The target is 2-amino-4-hydroxy-6-hydroxymethyldihydropteridine pyrophosphokinase from Segatella, and the binder is a nanobody, numbered sequentially along its chain. Every structure and binding outcome here is a computer prediction, not a measurement.

Target: MSNSVKIILSIGSNVNQMENVLYAKSLLKCLLDNIHFTEMIWTEPIGIVSDKYVNCMAEAMTAMHLDKLQFELKKIEQLCGRQPEDKERGTVHMDIDILKYGDKRLHLKDWERPYVKQLMVLL

Starting design: QVQLQESGGGLVQPGGSLRLSCAASGSISTPLAMGWYRQAPGKQRELVAAISITGVSLYADSVKGRFTISRDNAKNTVYLQMNSLKPEDTAVYYCTARYRGPPRLYWGQGTQVTVSS

This is the structural model for those sequences.
């Protein structure tokens, strides 16, 4: 029997937003099974001065341990063009955060963000 | 006018190996990411592997441990070493490249890989 767990992901980009999110979705489909995405929405940046974001969320199943999953998601961020200098520029080519891994909640402050509340009910 | 030229496809028996190559031309910049998709008859096109400009790679679960993606940035070329081939690997394999700026995928014409006894 597979030891799959249910996960919830937050996905966002503030540069080439639609194209980067679409590319990340294609890579996530390769990485994860039974993945379901919410609609993509435009949101205002929080905590930085930047262009608007495109955000969506995803629900999926994985047999990966949490640290392996985090490692694989970091590869997707790099494939979308993440660079060391992006932080100074306020540029987010791709951020993928695990909000829930099985029964474990992560990034607890993000759960209070309006777009997370908006998209979570659509999962 | 970015062009992608695949080579290395062919017919091989189960358990065999093939090495695919794809050279990107028509742009002065190095592709941000390169990769391989495949499409089997009657199925949707799927990602096989992708590799970033710095060599970070991602694989579909169905090919992990059997396929290795690599790239030569000086030649703008991506490779796919395919080992332990199975009949279910039979597909047209498409090379892709993604550049900085408006990032869209550019596609090659495809090369047929057939795994059959």

The nanobody sits against a largely helical surface. From CDR2, A50 and S52 rest on target L79, V56 meets K75 and Q78, the S57 backbone hydrogen-bonds to K75, and L58 lies against L27, I76 and L79. Framework L47 covers target L27 and C30, while L32 in CDR1 touches G81. From CDR3, R98 hydrogen-bonds to target N20 and leans on Y23, the G101 backbone bonds to N16, and P103 meets N16 and E19.

Each candidate is compared with the working design, the best so far. All substitutions are in the binder.

## Candidate 1

Problem: Should L32→P, A50→G and R98→Y go into affinity maturation?

Solution: No; they seem to undermine predicted binding badly. The original residues meet target G81, L79, N20 and Y23, but the candidate cannot be placed reliably. Glycine removes the methyl group facing L79, though any of the substitutions could be responsible.

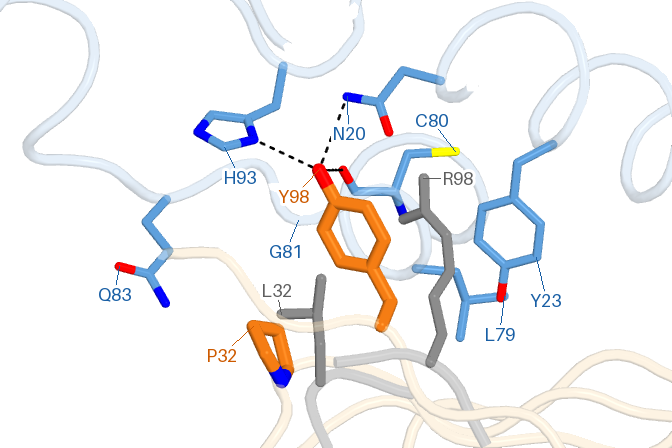
R98→Y and L32→P near target N20, Y23 and G81, with old side chains gray, new ones orange and target residues blue. The close-ups each come from a single predicted structure, whose polar contacts are dashed; the description keeps to bonds found in a majority of the models.

## Candidate 2

Problem: Do S52→P and L105→Y make this a weaker binder?

Solution: Yes, far weaker in the prediction, with no dependable docking. S52 rests on target L79, and L105 in CDR3 only grazes Y23. Proline may distort CDR2, or tyrosine may crowd its neighbours.

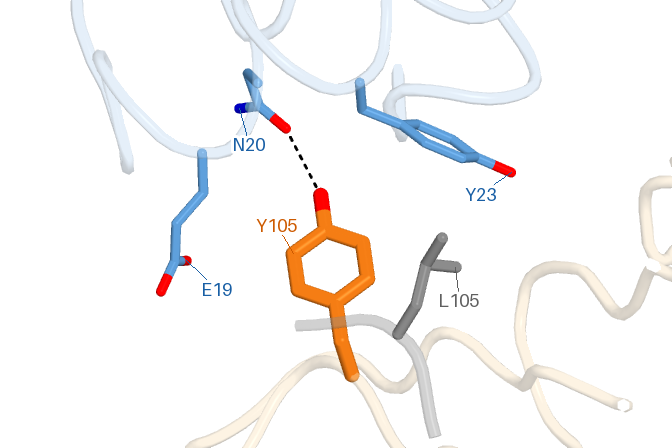
L105→Y beside target E19, N20 and Y23.

## Candidate 3

Problem: Evaluate S52→I, L58→I and R100→N: better, worse or equivalent?

Solution: A far worse predicted binder, of uncertain placement. R100 in CDR3 only brushes target Q83, whereas S52 and L58 share L79. Isoleucine branches closer to the backbone than leucine, so it may fit differently despite being equally hydrophobic.

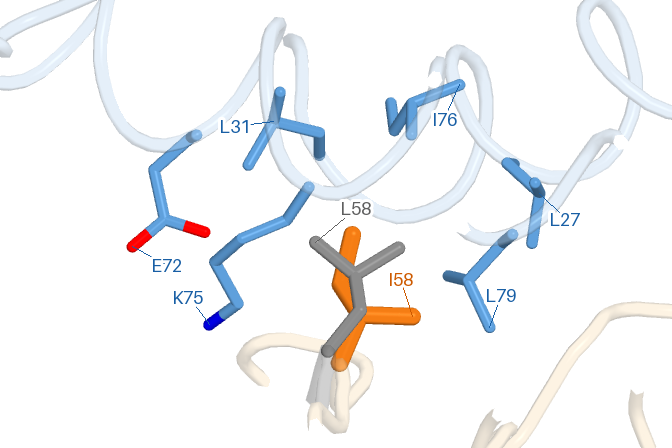
L58→I among target L27, I76 and L79.

## Candidate 4

Problem: Is binding impaired by S57→Y and L58→N?

Solution: Yes, predicted binding is severely impaired, and no clear arrangement emerges. S57 holds target K75 through its backbone, while L58 covers hydrophobic side chains. Polar asparagine plausibly suits that patch poorly, although tyrosine may contribute.

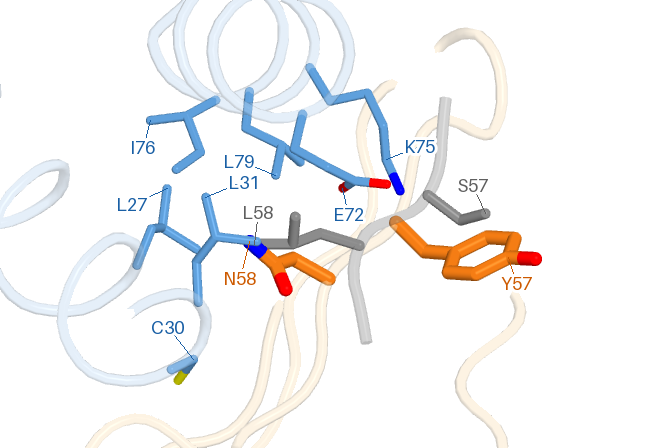
L58→N and S57→Y near target L27, K75, I76 and L79.

## Candidate 5

Problem: Is complex formation favoured or disfavoured by R98→G and R100→I?

Solution: Disfavoured, as modelled. Glycine gives up target N20 and Y23, and binder R104 moves onto them and E19. I100 gains a backbone hydrogen bond to target N16, but binder L32 and P103 lose their contacts. The rearrangement apparently fails to compensate.

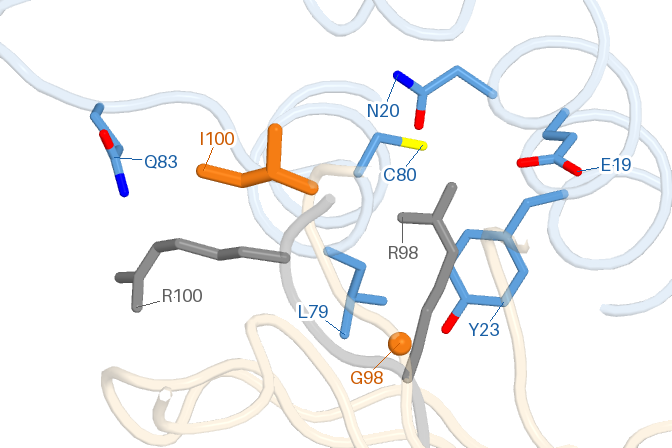
R98→G and R100→I near target N20, Y23 and Q83.

## Candidate 6

Problem: Should S52→F and L58→Y go into affinity maturation?

Solution: No; expected binding falls sharply, and the binder finds no convincing position. Both original residues touch target L79, and aromatic rings at both positions may overfill the space around it.

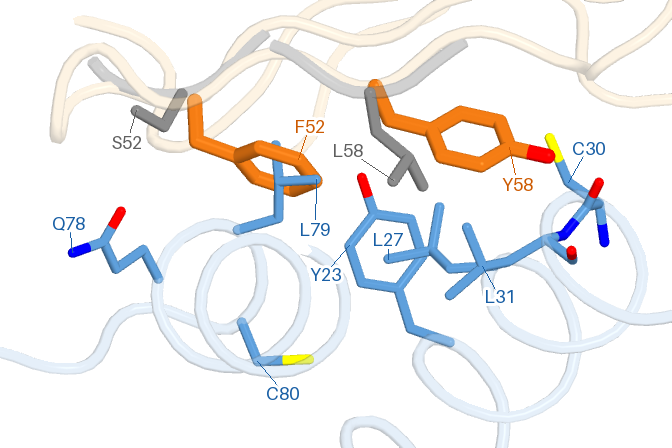
L58→Y and S52→F, laid onto the earlier design's pose, near target L27, Q78 and L79.

## Candidate 7

Problem: Do V56→P and P103→I make this a weaker binder?

Solution: Yes, it is predicted to be weaker. P56 keeps target K75 but loses Q78, and I103 keeps N16 but loses E19. Binder L105 settles onto target Y23, apparently too little to offset thinner contact and altered proline constraints in both loops.

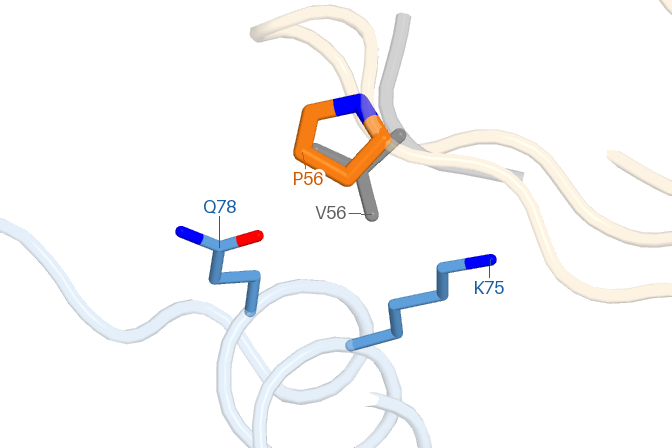
V56→P beside target K75 and Q78.

## Candidate 8

Problem: Evaluate S29→F and R98→T: better, worse or equivalent?

Solution: Far worse by prediction, with the docking unresolved. S29 in CDR1 has no lasting target contact, while R98 engages N20 and Y23. Threonine probably lacks the reach, though phenylalanine's effect cannot be separated.

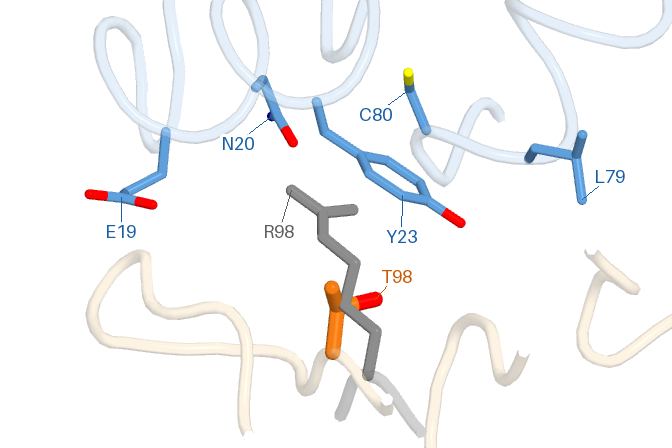
R98→T near target N20 and Y23.

## Candidate 9

Problem: Is binding impaired by V56→I, R98→G and G101→D?

Solution: Yes, computed binding is heavily impaired. The original residues meet target K75, Q78, N20, Y23 and N16; the candidate has no trustworthy placement. Removing R98 is a suspect, but R98→G still docks in candidate 5, so the combination seems to matter.

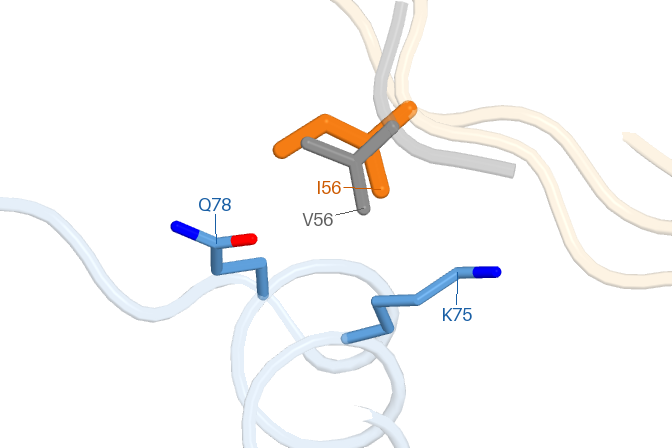
V56→I beside target K75 and Q78.

## Candidate 10

Problem: Is complex formation favoured or disfavoured by V56→T and S57→T?

Solution: Disfavoured in the model. T56 stays on target K75 and now hydrogen-bonds to Q78. However, T57 loses the backbone bond to K75, and binder L58 leaves target I76. A new hydrogen bond need not repay what its neighbours lose.

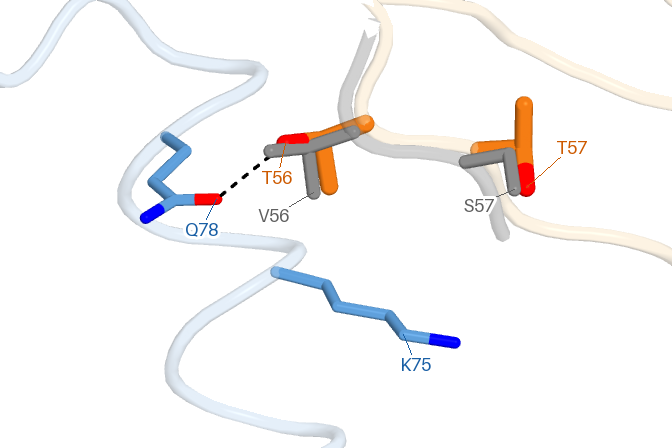
V56→T and S57→T beside target K75 and Q78.

## Candidate 11

Problem: Should S52→H and P102→L go into affinity maturation?

Solution: Yes; they seem to boost predicted binding, and this becomes the working design. H52 keeps target L79, adds contact with Q78 and hydrogen-bonds to its backbone. Position 102 in CDR3 loses its faint touch on N16. Elsewhere, binder L58 reaches target C30, R100 bonds to Q83, and L105 meets Y23. Histidine's polar ring plausibly suits this helix end, but L102 may help by reshaping CDR3.

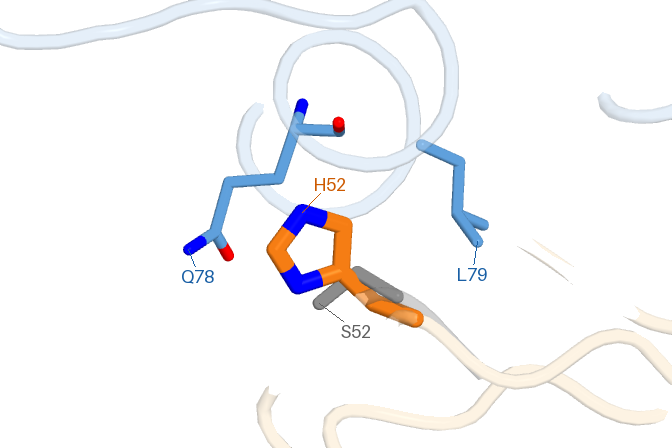
S52→H beside target Q78 and L79.

## Candidate 12

Problem: Do S57→Y and R98→Y make this a weaker binder?

Solution: Yes, much weaker as computed. Y98 preserves the contacts with target N20 and Y23 and adds E19, but Y57 loses the backbone bond to K75. Binder R100 loses its bond to target Q83, L58 shifts from C30 toward L79, and K64 approaches the similarly charged target K68. The whole interface appears to shift.

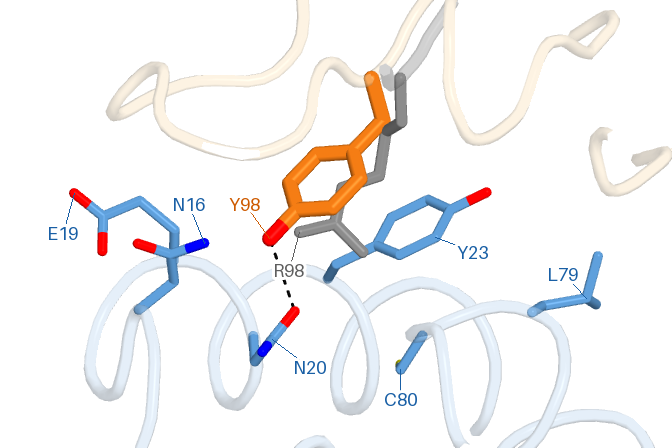
R98→Y near target E19, N20 and Y23.

## Candidate 13

Problem: Evaluate L32→I and I51→L: better, worse or equivalent?

Solution: A worse predicted binder. Position 32 still meets target G81, and 51 in CDR2 still skims L79. Yet binder H52 and S57 lose their bonds to target Q78 and K75, and R98 leaves Y23 while bonding to the L79 backbone. New framework contacts with target Y23 and S26 seem insufficient.

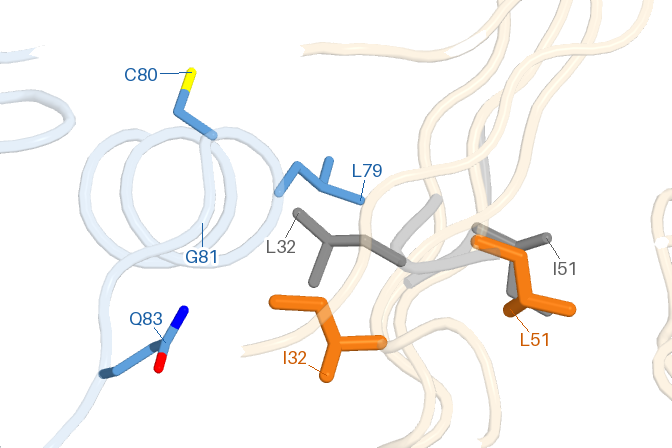
L32→I and I51→L near target L79 and G81.

## Candidate 14

Problem: Is binding impaired by Y59→F and R100→S?

Solution: Yes, modelled binding is impaired. Position 59 in CDR2 remains marginal to target C30. Serine cannot reproduce arginine's hydrogen bond and contact with target Q83, which is the likelier cost.

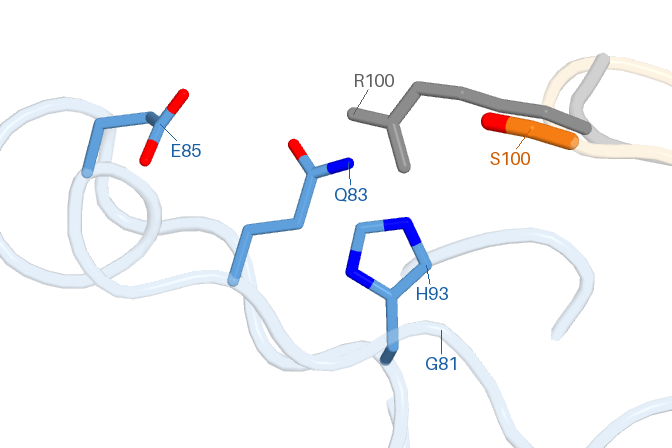
R100→S near target G81 and Q83.

## Candidate 15

Problem: Is complex formation favoured or disfavoured by V56→I and L58→N?

Solution: Strongly disfavoured, with no reliable complex predicted. In the working design, V56 touches target K75, and L58 covers C30 and I76. As in candidate 4, asparagine facing a nonpolar surface is a plausible cause.

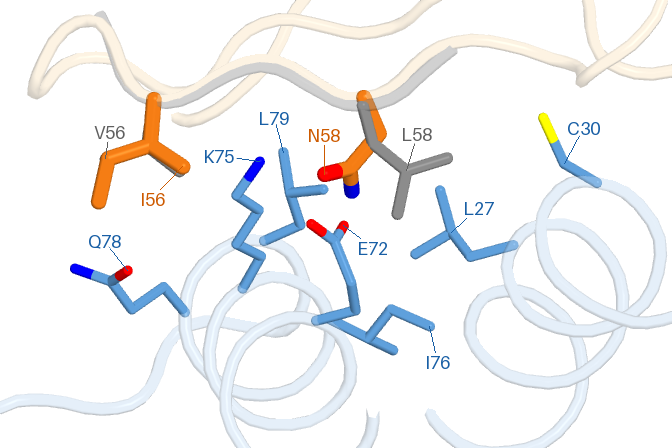
L58→N and V56→I, laid onto the earlier design's pose, near target C30, K75 and I76.

## Candidate 16

Problem: Should A33→D and R104→P go into affinity maturation?

Solution: No; predicted binding suffers greatly. A33 in CDR1 lies at the edge of target Y23 and L79, an awkward place for a charge. P104 loses arginine's faint touch on target E19 and may bend CDR3. Binder Y37 also leaves target S26, and R100 loses its packing against Q83.

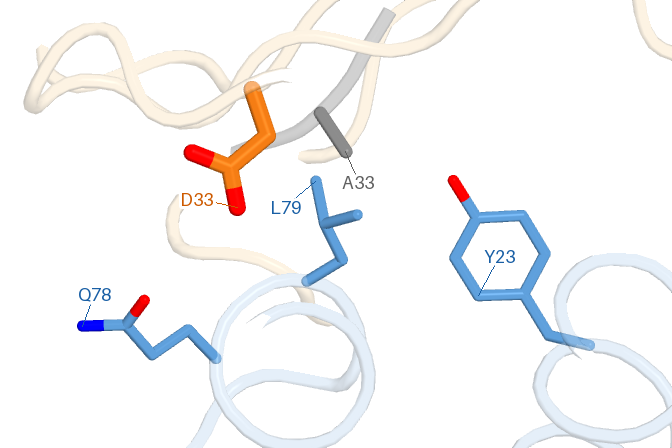
A33→D near target Y23 and L79.

## Candidate 17

Problem: Do V56→I and L105→I make this a weaker binder?

Solution: Yes, weaker by prediction. I56 keeps target K75, while I105 keeps Y23 and adds contact and a backbone hydrogen bond with E19. These contacts do not explain the decline.

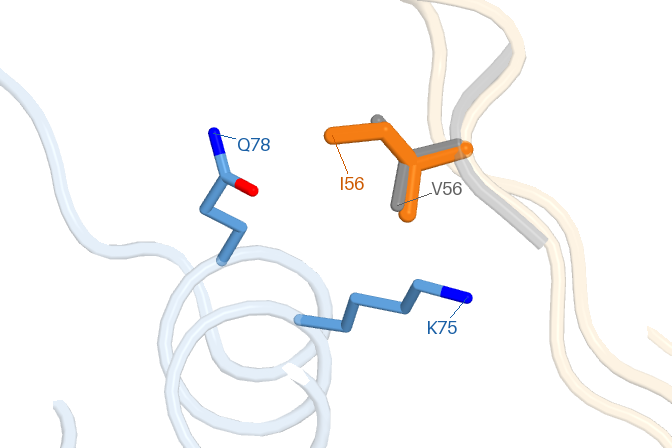
V56→I beside target K75 and Q78.

## Candidate 18

Problem: Evaluate L32→H, V56→I and L105→M: better, worse or equivalent?

Solution: A better predicted binder, and the new working design. H32 trades contact with target G81 for a hydrogen bond to the L79 backbone. I56 keeps K75, M105 keeps Y23 and adds a backbone bond to E19, and binder L47 gains target S26. Candidate 17 also has I56 and the E19 bond, so histidine's bond or methionine's flexibility is the likelier help.

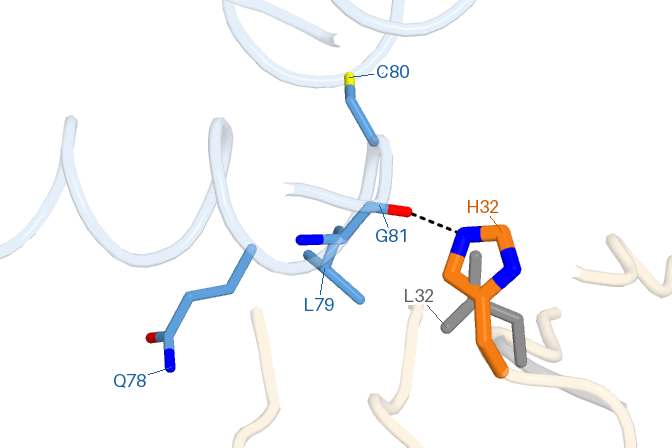
L32→H near target L79, C80 and G81.

## Candidate 19

Problem: Is binding impaired by Y59→K and G101→D?

Solution: Not at all; predicted binding is enhanced, and both substitutions join the working design. Position 59 still only grazes target C30, and 101 makes no lasting contact before or after. Binder L58 gains target L31, and the P103 backbone bonds to N16, suggesting an indirect benefit through loop positioning.

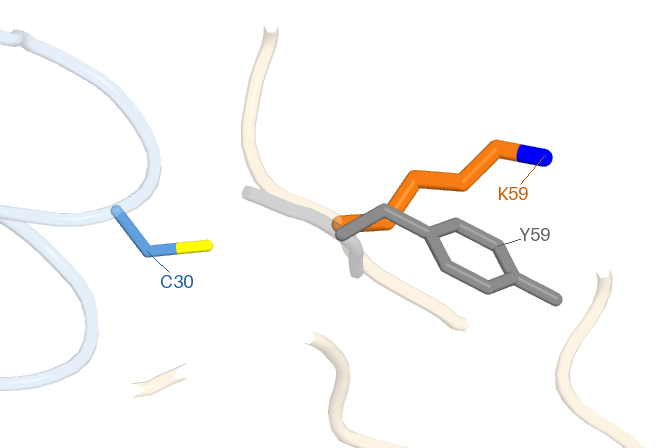
Y59→K near target C30.

## What the predictions favour

Candidate 19 is the best overall, with a confidently modelled interface and far better predicted binding than the start. It carries L32→H, S52→H, V56→I, Y59→K, G101→D, P102→L and L105→M.

Final design: QVQLQESGGGLVQPGGSLRLSCAASGSISTPHAMGWYRQAPGKQRELVAAIHITGISLKADSVKGRFTISRDNAKNTVYLQMNSLKPEDTAVYYCTARYRDLPRMYWGQGTQVTVSS

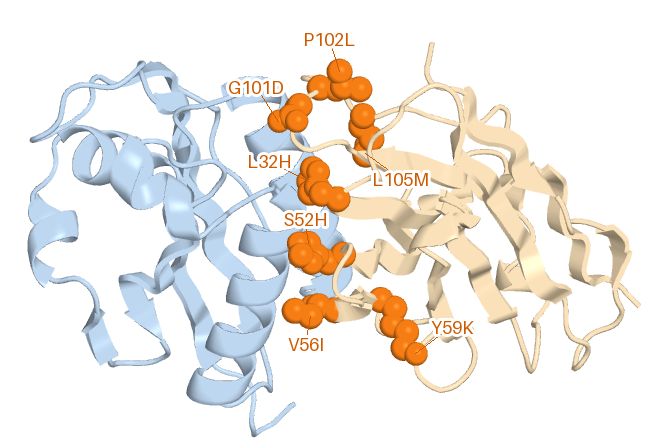
The final complex, with the target pale blue, the binder pale orange and side chains differing from the start as orange spheres.

No substitution is tested alone, so preferences at single positions are inferences. The predictions favour a hydrophobic centre: binder L47 and L58 over target L27, C30, L31 and I76, with small A50 against L79. Every candidate replacing L58 loses its reliable docking.

Around that centre, they favour histidines at binder 32 and 52 near target Q78 and L79, an aliphatic residue at 56 against K75, and serine at 57 with its backbone bond to K75. Framework Y37 adds a hydrogen bond to target S26. In CDR3, they favour long arginines at 98 and 100, reaching target N20, Y23 and Q83, with flexible M105 on Y23 and backbone bonds to N16 and E19.

They argue against shortening those arginines, enlarging residue 57, introducing prolines into the binding loops, and placing polar or charged side chains at binder 58 or 33, near the target's hydrophobic patch.